# Mutating a minibinder against a DUF5615 protein

The target was a DUF5615 domain-containing protein from the Bacteroidota/Chlorobiota group.

Target sequence: MNWLVDAQLPPHLCKWLKIKGDYCIHVSELPSGIQLPDETLWQYAKKENLIIISKDRDFFDFSILRGSPPQILYINVGNCSNDRLLKIMNHVWKETIKAFAAGNSLVIITQSGIQKF

Starting binder: MSEEERRELVEELFDVAKEVLRRVRSGASDEAILEAVERALKIAKRIKENPLEDEVLRAKVSLQLLVLLRVAEKMGDRKFEGIIEALKKVAQ

Co-folded model of the target and the binder:
């Protein structure tokens, strides 16, 4: 799977995804990337067939209103360390990947698991 | 109410919430979207009146309510104001 990691998420998340064998780009790697509007990032991910990983409610709202493409992985874990985030993600990752492969537009990761839409 | 009956209500809520999203994404009328959100709210009220013992299931219900609330808020029409207030109450 091919991922676009939003600016609010740590760049080492891209490293974690690449170790799993996936393509990943962090928004900071795009031209003017951190300054790009969320609509522009959404359209870019749609064109390039990327799944957006984000904590930003705008991408949650886009998915609710528009569906996929692009598919959205919304991180809704509250205040937690990067180590705890990766622990949660490791725990749910198989189920998350299966959900996207089944065609779900949105996967939400919380401290208690995932939900798919 | 039995715990199995509570789980059935939760599954019904999930099904109706999926229907709400289907209507939004397909460009259904505000009235059709509101109808589905109202059905979901009715189920959510019953779940609140018959509290779940399963903490994971409670968290899943809370997330479904968040999705429904965001749909209602993003419609941006006054006819959703009443259901926004009701959803906030149930989510408390």

All structures and binding effects came from computational prediction, and none was measured.

## Step 1: L63A

Binder Leu63, on helix 3, lay against target Ile108 and Gln115. Predicted affinity increased with alanine, and this design became the current lead. Ala63 kept both contacts. Binder Phe14, Arg25 and Leu66 gained contacts with target Phe117, Ser105 and Phe60, respectively, while binder Lys60 lost a backbone hydrogen bond to target Gln115. The smaller side chain may have let the helices settle closer.

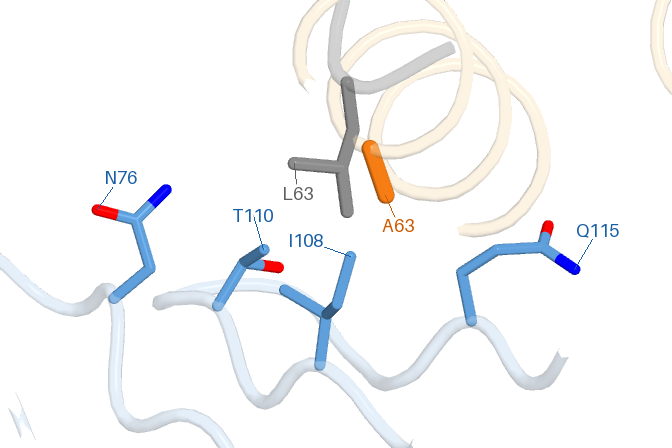
L63A beside target Asn76, Ile108, Thr110 and Gln115, with the old side chain gray, the new one orange and target residues blue. These views use one predicted model apiece and draw its polar contacts as dashes; the description keeps to bonds found in a majority of the models.

## Step 2: K18N/L52P

Binder Lys18, on helix 1, grazed target Phe117, and binder loop residue Leu52 had no lasting contact. The pair improved predicted binding and was kept. Asn18 still only brushed the ring and Pro52 stayed off the target, so the contacts did not explain the gain.

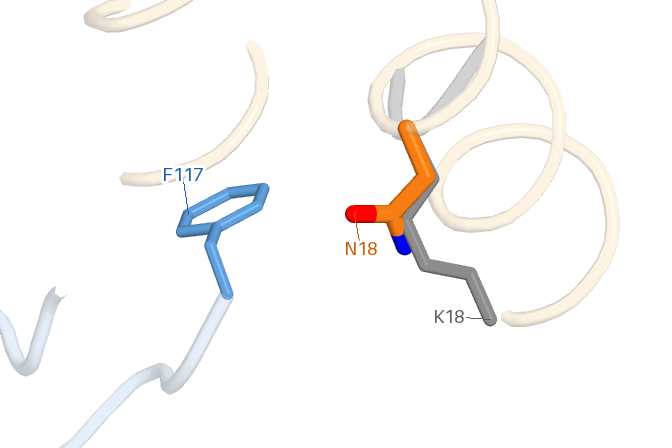
K18N near target Phe117.

## Step 3: Q64G/R70Y

On helix 3, binder Gln64 hydrogen-bonded to target Gln115. Binder Arg70 formed a salt bridge with target Asp61 and touched target Phe60 and the like-charged Arg57. Predicted affinity decreased sharply, and the pair was dropped. The binder could no longer be placed reliably. Lost polar contacts or a helix loosened by glycine could have been responsible.

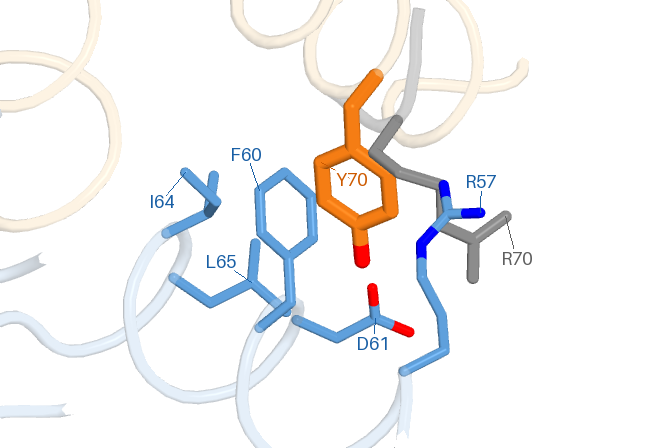
R70Y among target Arg57, Phe60, Asp61, Ile64 and Leu65.

## Step 4: E53K

Glu53 sat in a binder loop without a stable target partner. Reversing its charge left predicted binding essentially unchanged, and the current lead stood. Lys53 found no partner either, probably being too distant to matter.

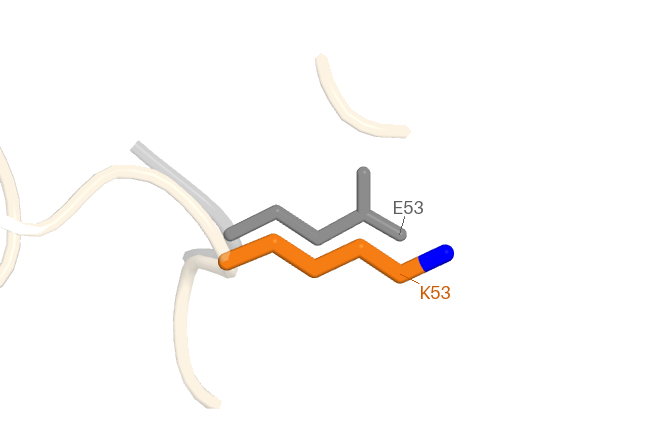
E53K, with no target residue close enough to draw.

## Step 5: R70F

Binder Arg70, paired with target Asp61 beside Arg57 and Phe60, was now replaced alone. The mutation was expected to hurt badly and was discarded. Phe70 touched target Phe60, Asp61, Ile64 and Leu65, but the salt bridge disappeared and binder Val24 left target Leu65. Hydrophobic packing apparently could not replace the charge pair.

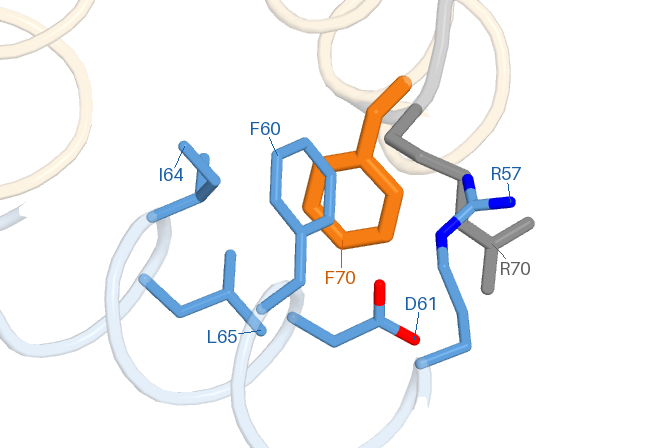
R70F with target Arg57, Phe60, Asp61, Ile64 and Leu65.

## Step 6: L21F/L66M

Binder Leu21, on helix 1, rested on target Ile64 and Phe117, while Leu66, on helix 3, met target Phe60. Predicted binding was greatly reduced, so both leucines stayed. No dependable binding arrangement emerged. The new side chains may have fitted this hydrophobic surface poorly, though their effects could not be separated.

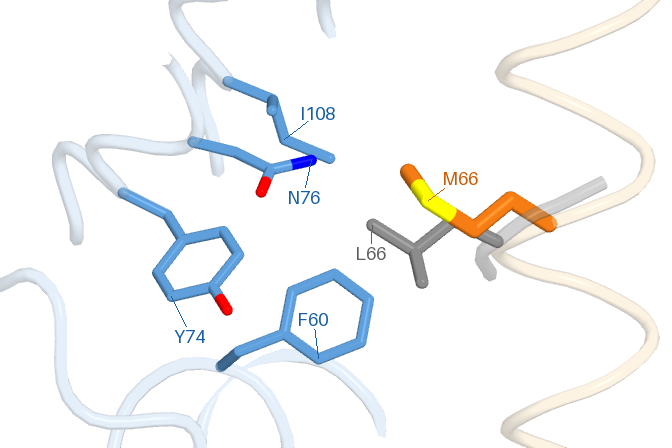
L66M near target Phe60, Tyr74, Asn76 and Ile108.

## Step 7: E55M/K74Y

At one end of helix 3, binder Glu55 hydrogen-bonded to target Ser112. At the other, Lys74 touched target Leu65 and formed a salt bridge with target Asp61. A large decrease in predicted affinity ruled the pair out. Met55 scarcely reached Ser112, and Tyr74 retained only Leu65. Losing polar contacts at both ends together was a plausible cause.

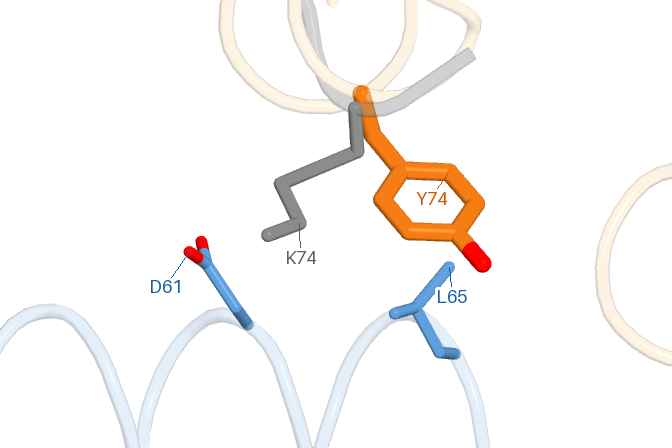
K74Y beside target Asp61 and Leu65.

## Step 8: A17L/E55S

Binder Ala17, on helix 1, lightly touched target Phe117, and binder Glu55 bonded to target Ser112. These mutations were expected to reduce affinity and were not kept. Leu17 packed against Phe117, but binder Leu21 lost that ring, suggesting competition for it. Ser55 made no lasting contact, and binder Gln64 lost its hydrogen bond to target Gln115.

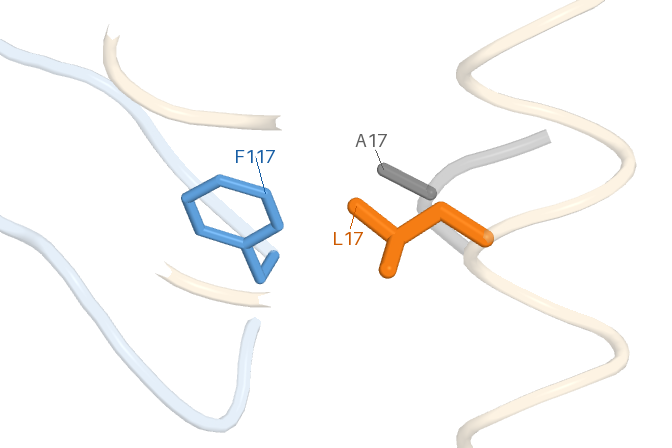
A17L next to target Phe117.

## Step 9: F14G/L69I

Binder Phe14, on helix 1, contacted target Gln115 and Phe117, whereas Leu69, on helix 3, lay off the interface. Predicted binding improved, giving a new current lead. Neither new residue engaged the target, but binder Asn18 settled onto Phe117. Binder Lys60 gained a salt bridge to target Glu95 and a hydrogen bond to the backbone of target Ile114. Removing the bulky ring perhaps allowed this adjustment, although neither mutation was tested alone.

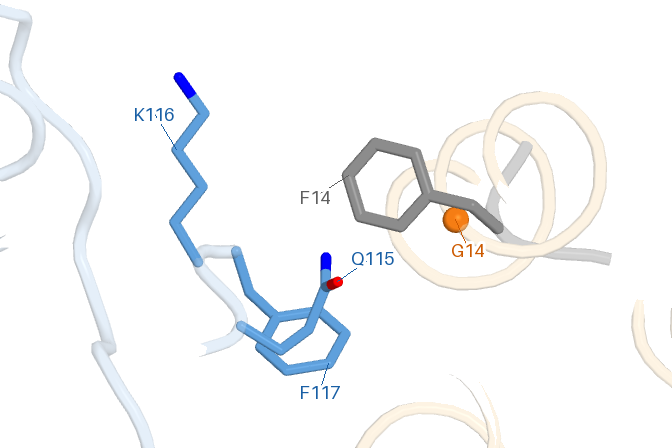
F14G near target Gln115, Lys116 and Phe117.

## Step 10: N18K

Binder Asn18, now resting on target Phe117, was returned to lysine. Predicted affinity hardly moved, and asparagine was retained. Lys18 covered the same ring. Binder Lys60 lost its salt bridge to target Glu95 and its packing on target Gln115, which suggested that both were dispensable.

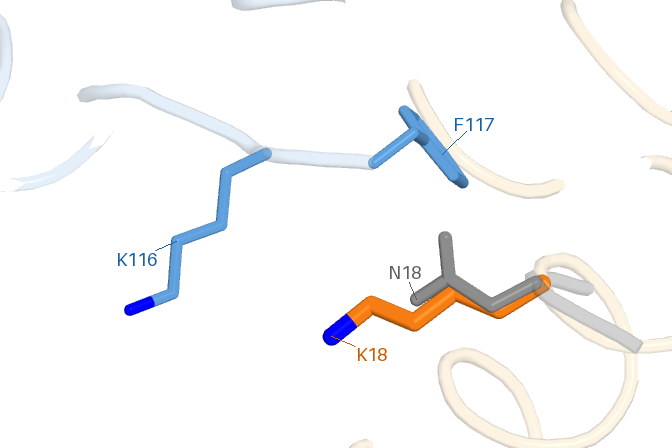
N18K beside target Lys116 and Phe117.

## Step 11: D54L/R70D

Binder loop residue Asp54 had no regular partner, while binder Arg70 paired with target Asp61 and touched target Arg57, Phe60 and Ile64. Predicted affinity decreased, so the current lead remained. Leu54 stayed off the target. Asp70 kept Phe60 and formed a salt bridge with Arg57, but sat near Asp61. Repulsion between the acids may have outweighed the new pairing.

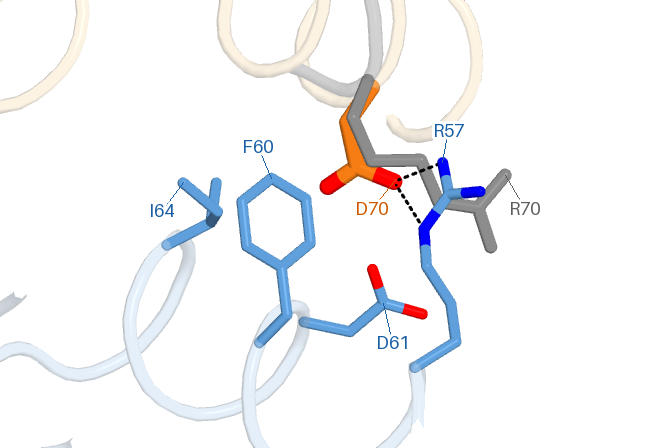
R70D among target Arg57, Phe60, Asp61 and Ile64.

## Step 12: G82S

Binder Gly82, on helix 4, made no sustained target contact. Serine was expected neither to help nor to hurt appreciably and was not adopted. It also remained clear of the target, which probably explained the result.

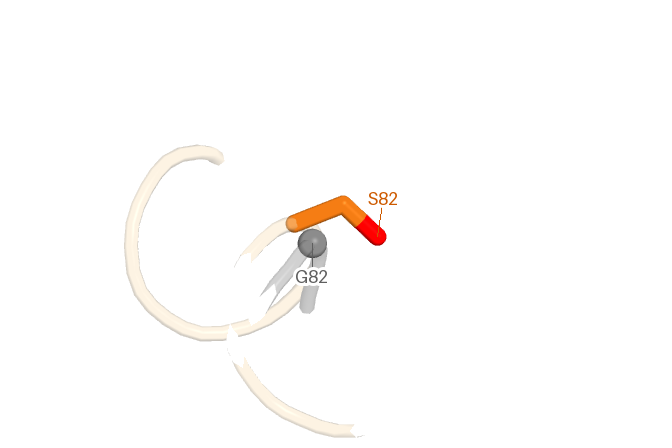
G82S, with no target residue within drawing range.

## Step 13: E55D/A59F

Binder Glu55 and Ala59, early in helix 3, both touched target Ser112, with Glu55 also hydrogen-bonding to it. Predicted binding was about the same, and neither mutation was carried forward. Asp55 lost the bond, while Phe59 spread across target Thr110, Gln111 and Ser112. Binder Lys60 again lost its salt bridge. Gains and losses may have cancelled.

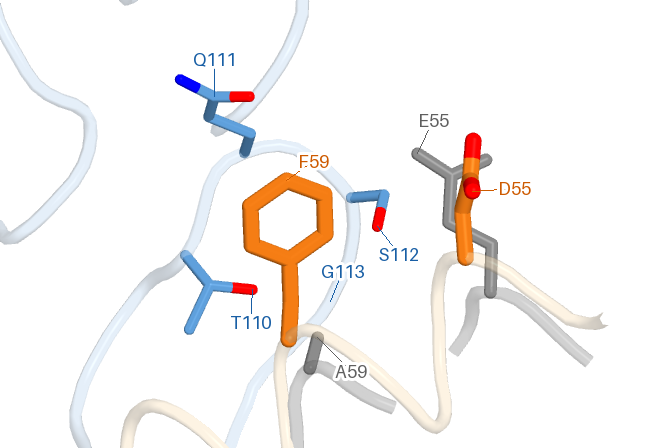
E55D/A59F along target Thr110, Gln111, Ser112 and Gly113.

## Step 14: K60L

From helix 3, binder Lys60 reached target Glu95, Gln115 and the Ile114 backbone. Leucine strongly reduced predicted binding and was rejected. It kept only the Gln115 contact, and binder Ala59 and Ala63 parted from target Ser112 and Ile108. The likely cost was losing lysine's amino group, which had made both polar interactions.

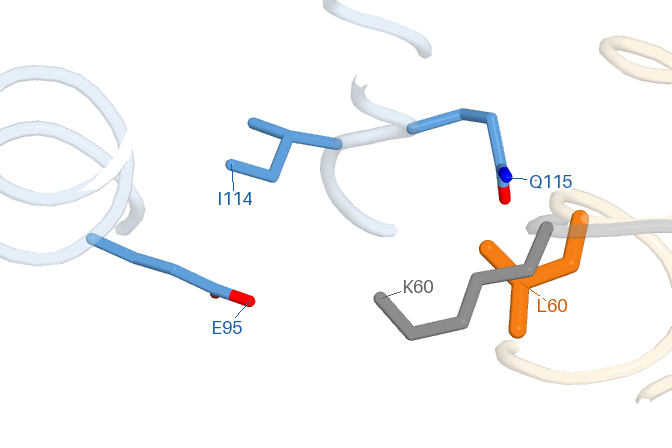
K60L near target Glu95, Ile114 and Gln115.

## Step 15: L21Q

Binder Leu21 sat against target Ile64 and Phe117. With glutamine, predicted affinity decreased steeply, so leucine stayed. Gln21 only skimmed both residues, and binder Asn18 also lost Phe117. A polar amide seemed ill suited to this hydrophobic patch.

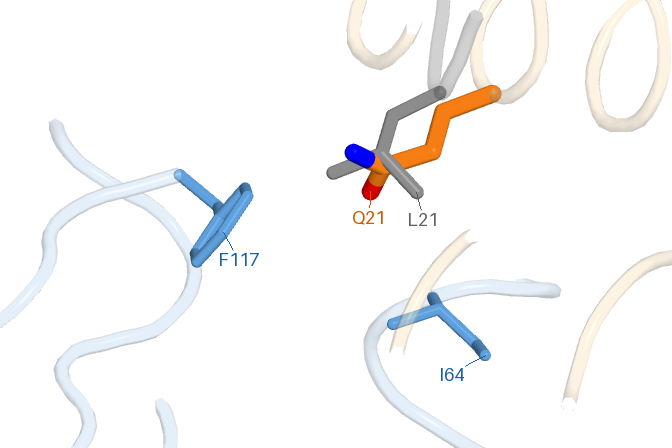
L21Q beside target Ile64 and Phe117.

## Step 16: K60Y

Binder Lys60, the partner of target Glu95, Ile114 and Gln115, was exchanged for an aromatic residue. This was expected to reduce affinity substantially and was set aside. Tyr60 made only glancing contact with Gln115, and binder Glu55 detached from target Ser112. Like leucine, tyrosine apparently could not replace a flexible, charged hydrogen-bond donor.

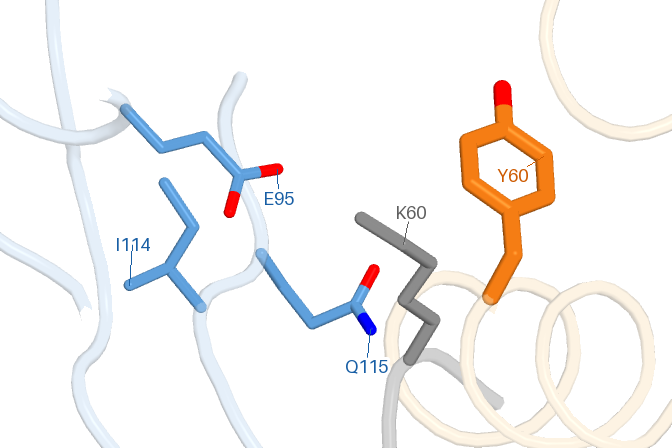
K60Y near target Glu95, Ile114 and Gln115.

## Step 17: R25W/V37L/S62E

Binder Arg25, on helix 1, hydrogen-bonded to target Ser105 and the backbone of target Ser63 and Ile64, and touched target Arg66 and Gly67. Binder Val37 (helix 2) and Ser62 (helix 3) had no stable contacts. The trio was expected to enhance affinity and became the current lead.

Trp25 kept the backbone bonds and lay against Arg66, Gly67 and Ser105, while Leu37 and Glu62 stayed off the target. Binder Lys74 lost its salt bridge, and binder Lys60 and Arg70 lost packing on target Gln115 and Arg57. The broad indole ring may have fitted better while still donating a hydrogen bond, but its contribution was not isolated.

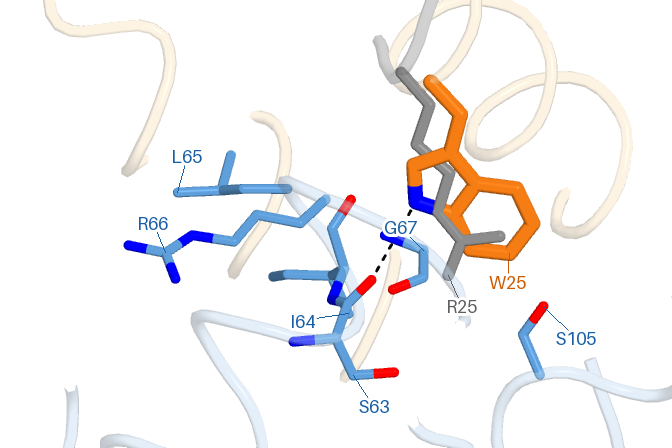
R25W with target Ser63, Ile64, Leu65, Arg66, Gly67 and Ser105.

## Final design

The best design came from step 17 and carried F14G/K18N/R25W/V37L/L52P/S62E/L63A/L69I. Its predicted binding was greatly improved over the start, and its interface was modelled with confidence.

Final binder: MSEEERRELVEELGDVANEVLRRVWSGASDEAILEALERALKIAKRIKENPPEDEVLRAKVEAQLLVLIRVAEKMGDRKFEGIIEALKKVAQ

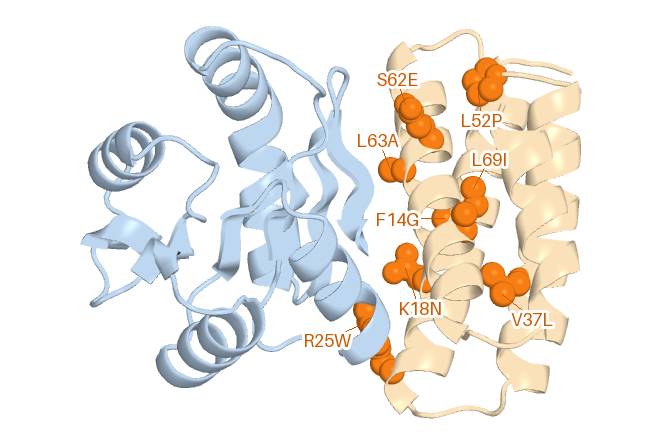
The final complex, with the target pale blue, the binder pale orange and side chains that differ from the start as orange spheres.

## What this target wants from a binder

The predictions favored hydrophobic cover of target Phe60, Ile64, Leu65 and Phe117, supplied by binder Leu21, Val24, Leu66, Val67 and Val71. They also favored two long, positive binder side chains: Lys60, reaching the backbone of target Ile114, and Arg70, pairing with target Asp61.

Alanine was preferred to leucine at binder position 63, facing target Ile108 and Gln115. Glycine at 14 and tryptophan at 25 belonged to favorable combinations. Binder Glu55 and Gln64 added hydrogen bonds to target Ser112 and Gln115, though neither was mutated alone.

The predictions argued against glutamine at binder position 21, leucine or tyrosine at 60, and phenylalanine at 70, where combinations containing tyrosine or aspartate also fared poorly. Extra packing was not expected to help when it came at the cost of the polar contacts at 70 or of the existing fit around target Phe117.